# Editing a minibinder against a thioredoxin domain protein

The target is a thioredoxin domain protein from Clostridia.

Target sequence: MVKIIDIENIEQIIKENDIVLLYFSTQDCGICTSLLPKLEEMLANYPKIKSFHIPIDEIPLASGKFSVFTVPTVIVYVDGKEAIREARFISMDTLEEKISKYYSFFFGETA

Starting binder: SPVTAEDIERSIGLIDLSADMISRLLAKGKLSRLDTAMIESLAADIEANYKRLVKDTKEYLAQ

A model of the two together, with the target as the first chain:
Amino acid sequence: MVKIIDIENIEQIIKENDIVLLYFSTQDCGICTSLLPKLEEMLANYPKIKSFHIPIDEIPLASGKFSVFTVPTVIVYVDGKEAIREARFISMDTLEEKISKYYSFFFGETA
Amino acid sequence: SPVTAEDIERSIGLIDLSADMISRLLAKGKLSRLDTAMIESLAADIEANYKRLVKDTKEYLAQ
Repeated sequence: MVKIIDIENIEQIIKENDIVLLYFSTQDCGICTSLLPKLEEMLANYPKIKSFHIPIDEIPLASGKFSVFTVPTVIVYVDGKEAIREARFISMDTLEEKISKYYSFFFGETA
Repeated sequence: SPVTAEDIERSIGLIDLSADMISRLLAKGKLSRLDTAMIESLAADIEANYKRLVKDTKEYLAQ
């Protein structure tokens, strides 16, 4: 997962890639710290997903740009459209179930 | 919490996505068993999002 320090190009990345995952956090978020390794473990099974870590305390404009007002938040874009938005109490099983359907559509695989 | 225009637009976007994915699968001509299952799943997503859209629209306009 790529840590973003500048969100200038993220909209173009969303448009140019089949599946993009954005992970929103802050440094003071203990749940965010616990969730990140679980999310990276899951994403290892989905190598064609472009994934980005957006620390909104370091990039305040990202909050308004993506309508993210709580952390942790995961947003998944599919074919340039917001397809998944999960916040606060994120179920990894539910998130992966939704992701695997879209992944199978674009890449012909189930993880 | 109140229904927002963003909630409605999100449901519309999901319906659009699922519909496009179905159209692209149908354009293949020959459908595998996996393709058929995917179309059924995407159609179910449209039904769920349509129901949410109708409910949210009524609540939004009643505000």

Every structure and binding outcome here is a computed prediction, not a measurement.

## Trial 1: L25E

Compared with the starting binder, our first template, L25E is predicted to bind more weakly. L25, in the binder's first helix, rests against the target's F105. Glutamate still reaches that ring, but a charged group is probably a poorer partner for it than oily leucine.

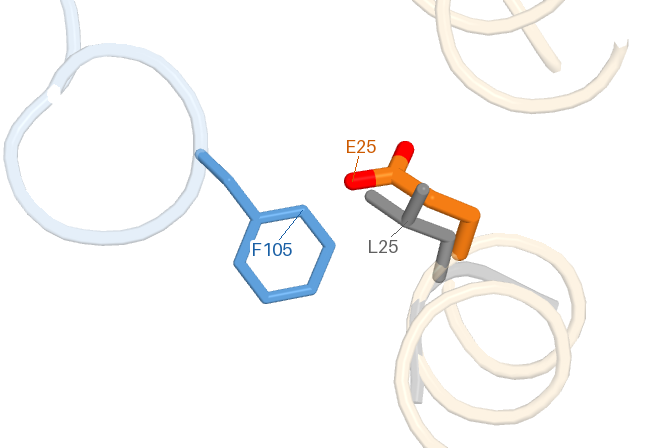
L25E beside the target's F105, with the old side chain in gray, the new one in orange and target residues in blue. Here and below, any dashes link polar atoms that lie close in one sampled model; the discussion ignores those that don't recur across predictions.

## Trial 2: D45V

Predicted affinity for the D45V variant drops sharply. D45, in the binder's second helix, forms a salt bridge with the target's K101, which uncharged valine cannot do. Losing that pairing is a likely cause, though the variant's modelled placement is too uncertain to show what happens instead.

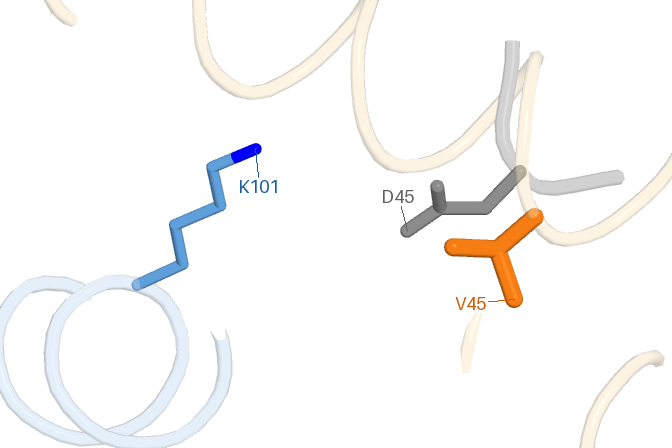
D45V with the target's K101.

## Trial 3: L42F

For binding to the target, L42F is computed to be favorable. Leucine at this second-helix position makes no consistent contact, whereas phenylalanine reaches the target's K101 and Y102. Its larger ring plausibly suits both the lysine's hydrocarbon stem and the aromatic tyrosine.

Elsewhere, the binder's L17, M21 and S41 gain packing against the target's A83, F106 and K101, respectively, while the binder's M38 loses touch with K101. This variant becomes the template.

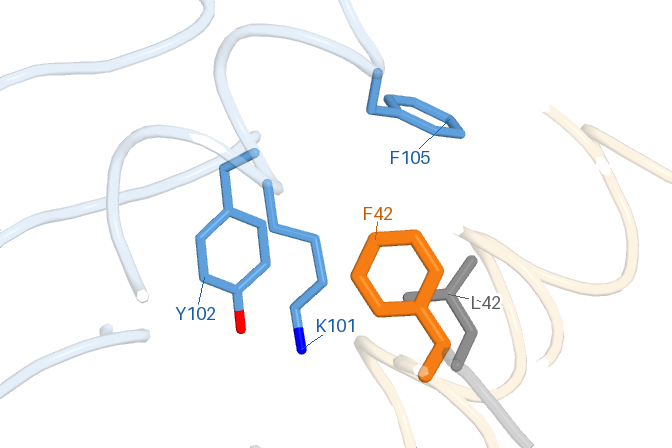
L42F with the target's K101, Y102 and F105.

## Trial 4: R24A

Introducing R24A into the binder lowers its predicted affinity. R24 does two jobs from the first helix, pairing with the target's D79 and leaning on its F105. Alanine keeps only the ring contact, and the binder's S41 stops packing against the target's K101. A new salt bridge from the binder's D20 to the target's K81 apparently fails to compensate.

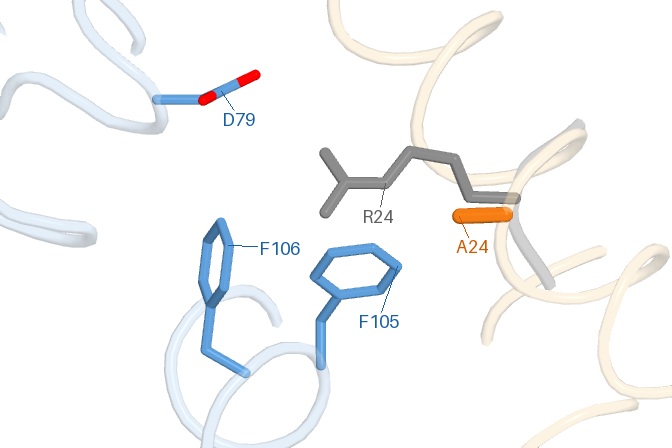
R24A with the target's D79, F105 and F106.

## Trial 5: E6K

With E6K in place, the binder is expected to hold the target about as well as before. E6, early in the first helix, hydrogen-bonds to the target's S67, while lysine only grazes it. That bond seems to contribute little. The template keeps E6.

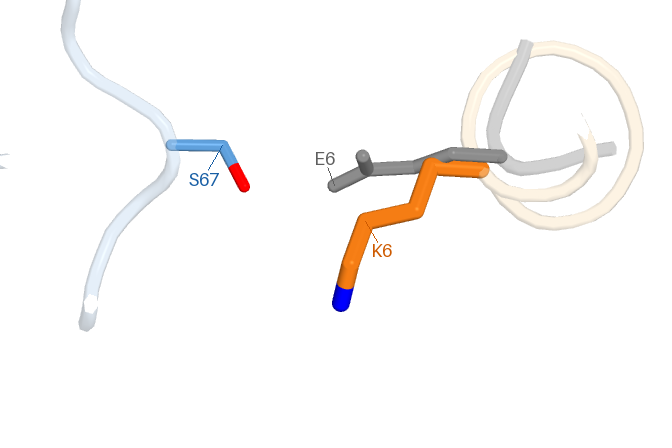
E6K with the target's S67.

## Trial 6: M38R

For complex formation, M38R means a predicted loss. Methionine in the second helix lies against the target's S104 and F105. Arginine instead makes hydrogen bonds to S104, including its backbone. The binder's L17 also picks up the target's K81, while its S41 loses packing against the target's K101. The new bonds probably do not repay the loss of nonpolar contact.

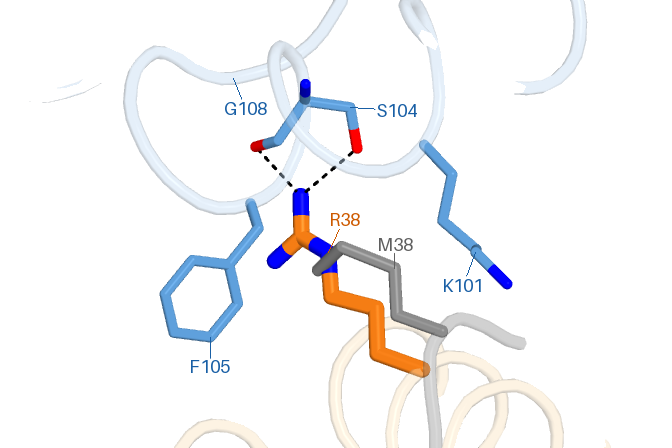
M38R with the target's K101, S104, F105 and G108.

## Trial 7: S41D

Against the template, S41D gives weaker modelled binding. The second-helix serine sits against the target's K101 and hydrogen-bonds to it. Aspartate could in principle form a salt bridge, yet it hardly meets the lysine, suggesting that fit matters more here than opposite charge.

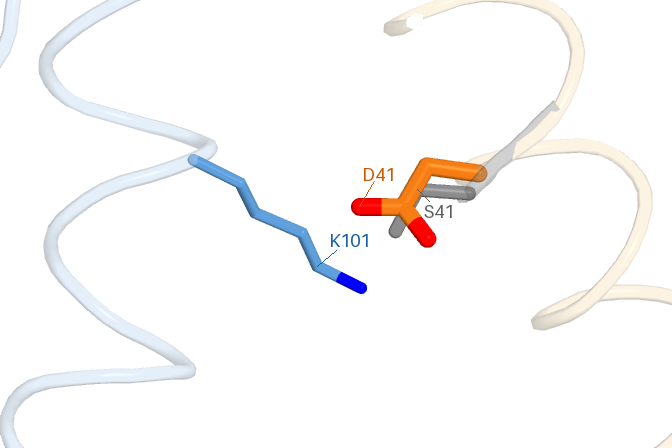
S41D with the target's K101.

## Trial 8: R24L

Predicted affinity for the R24L variant falls steeply. Like alanine, leucine keeps contact with the target's F105 but gives up the salt bridge to its D79. The binder's D16, D20 and L17 all gain contacts with the target's K81, while its M21 and S41 lose packing against the target's F106 and K101. The missing bridge probably hurts, and the wider rearrangement may add to the cost.

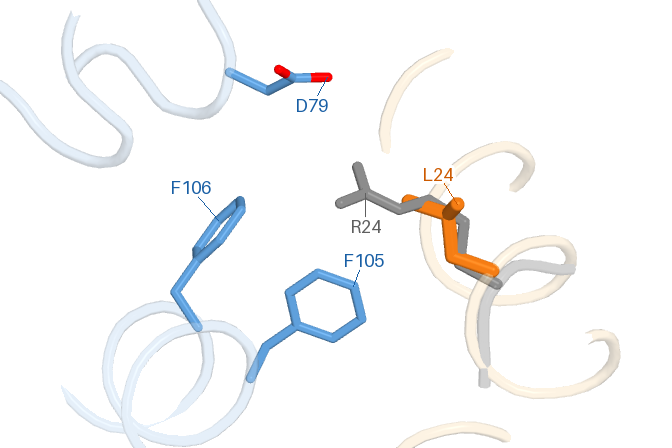
R24L with the target's D79, F105 and F106.

## Trial 9: R24V

R24V is computed to be unfavorable for binding. Valine also touches the target's F105 without pairing with its D79. The binder's D20 no longer sits near that like charge, but any relief seems too small to replace arginine's salt bridge.

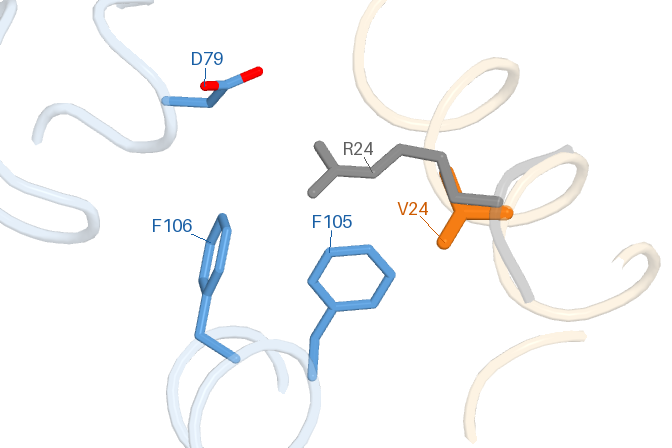
R24V with the target's D79, F105 and F106.

## Trial 10: R10D

Introducing R10D greatly reduces predicted affinity. In the first helix, R10 forms a salt bridge with the target's E82 and lies along its R85, despite their shared positive charge. Aspartate holds neither contact, plausibly because it is short and repelled by E82. The binder's E6 and L17 also lose their contacts with the target's S67 and A83.

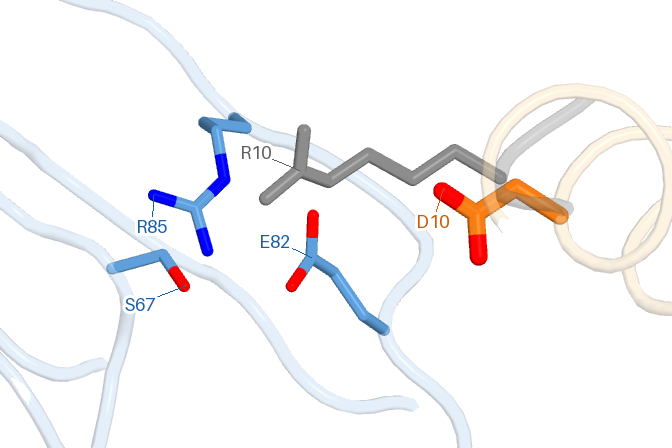
R10D with the target's S67, E82 and R85.

## Trial 11: F42I

With F42I in place, the binder is expected to bind much more weakly. Isoleucine loses the ring's contacts with the target's K101 and Y102, and the surrounding changes that came with phenylalanine are reversed. Since leucine also falls short, hydrophobicity alone seems insufficient without the ring's reach and shape.

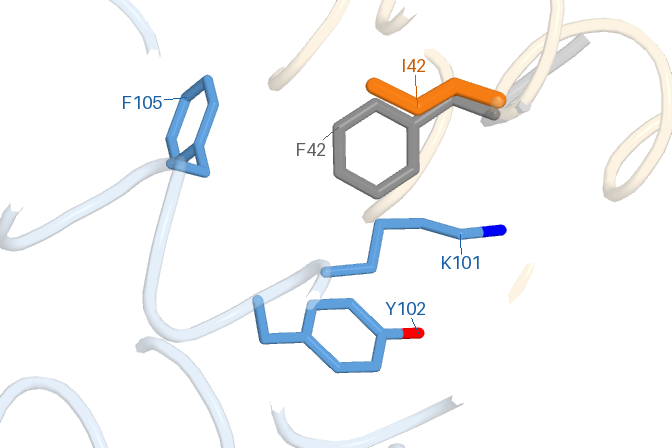
F42I with the target's K101, Y102 and F105.

## Trial 12: M38L

For complex formation, M38L means a predicted gain. Leucine preserves methionine's contacts with the target's S104 and F105 and adds its K101. The binder's L34 now meets the target's G108, although its S41 loses packing against the target's K101. Taken with the arginine result, this suggests that the site prefers a compact, nonpolar side chain. M38L joins L42F in the template.

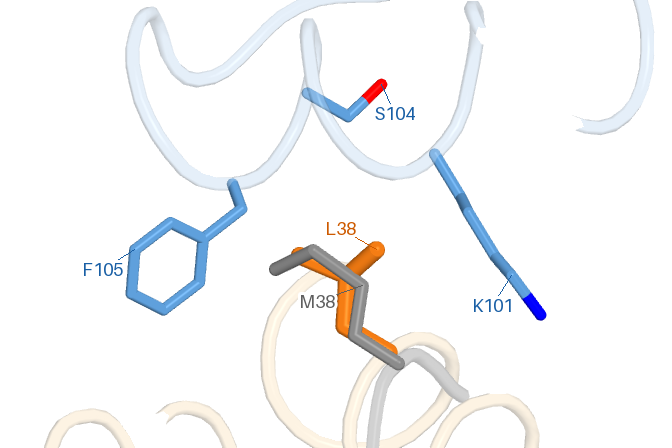
M38L with the target's K101, S104 and F105.

## Trial 13: L34W

Compared with the new template, L34W is predicted to bind more weakly. Leucine in the second helix nestles against the target's S104 and G108. Tryptophan gives up both and merely brushes the target's E109, perhaps because it is too bulky to settle in the same place.

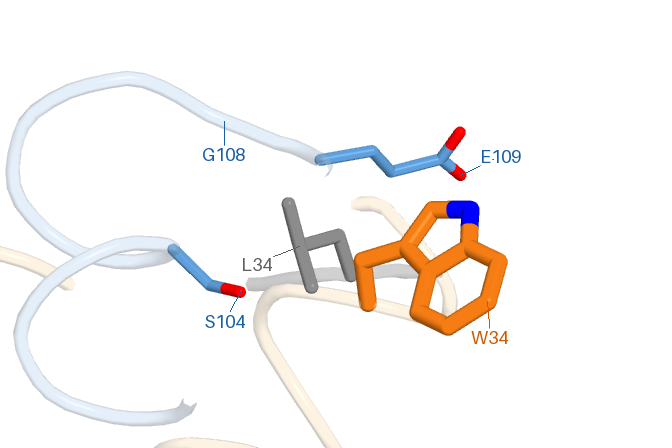
L34W with the target's S104, G108 and E109.

## Trial 14: R10L

Predicted affinity for the R10L variant goes down. Leucine only skims the target's E82 and leaves its R85, and the binder's L17 again loses the target's A83. Both replacements for R10 remove the salt bridge. Leucine may cost less than aspartate because it adds no negative charge.

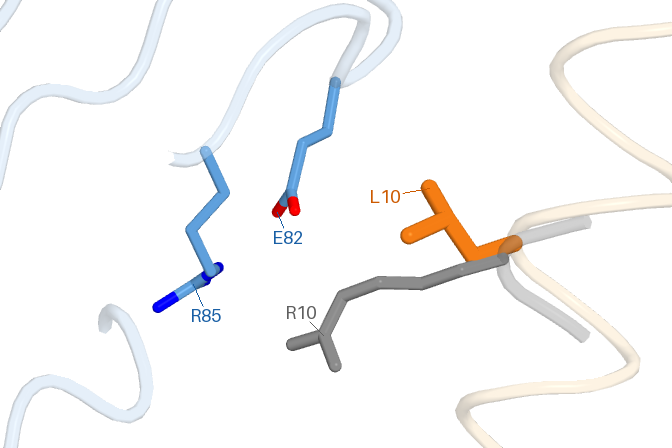
R10L with the target's E82 and R85.

## Trial 15: L25W

L25W is computed to be strongly unfavorable for binding. Tryptophan keeps leucine's contact with the target's F105 and extends to its S104. However, the binder's L34 and L38 both lose that serine, and L34 also loses the target's G108. The large ring appears to gain its contact by crowding out well-placed neighbors.

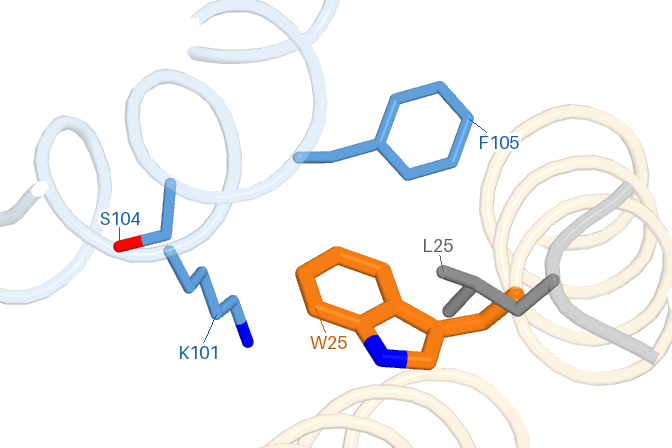
L25W with the target's K101, S104 and F105.

## Trial 16: R24P

Introducing R24P lowers predicted affinity. Proline stays against the target's F105 but cannot pair with its D79. The binder's D20 leaves that acid's vicinity and pairs with the target's K81, while the binder's F42 loses a contact with F105. Proline may strain the helix, but the missing salt bridge is the likely cause shared by every replacement here.

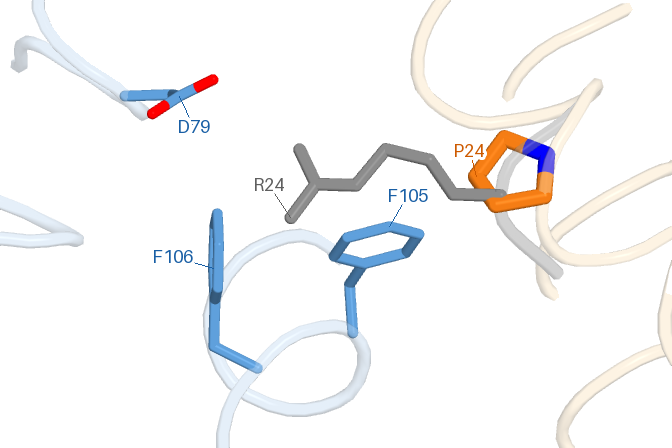
R24P with the target's D79, F105 and F106.

## The final design: L42F+M38L

The best design carries L42F+M38L. It is predicted to bind far better than the starting binder, and its interface is modelled with confidence.

Final binder: SPVTAEDIERSIGLIDLSADMISRLLAKGKLSRLDTALIESFAADIEANYKRLVKDTKEYLAQ

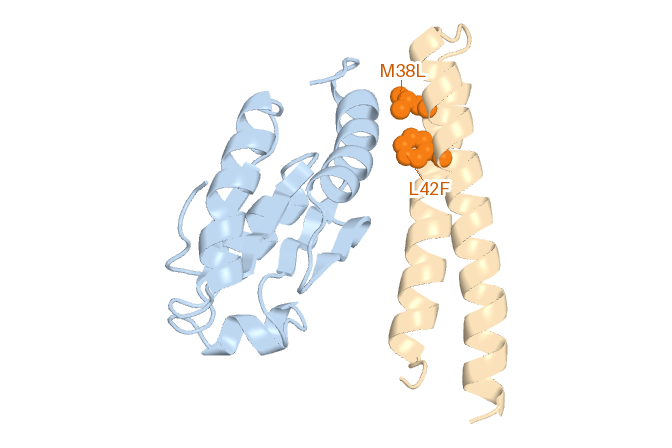
The final complex, with the target in pale blue, the binder in pale orange and the L42F+M38L side chains as orange spheres.

## What this target wants from a binder

The predictions favor close nonpolar packing along the target's helix from K101 to F106. On the binder, that means an aromatic ring at position 42 and leucines at 25, 34 and 38. The binder's L14, L17 and M21 extend the patch, together covering the target's V78, A83, Y102, F105 and F106, though no trial tests them directly.

Around this patch, the predictions favor salt bridges from the binder's R10, R24 and D45 to the target's E82, D79 and K101, respectively. They also prefer a small, hydrogen-bonding serine to aspartate at binder position 41, while position 6 tolerates a charge reversal.

The binder edits to avoid are those that remove these bridges, put charge at 25 or 38, force tryptophan into 25 or 34, or swap the ring at 42 for a smaller aliphatic side chain. In these models, an added contact tends to pay off only when the salt bridges and most of the neighboring packing survive.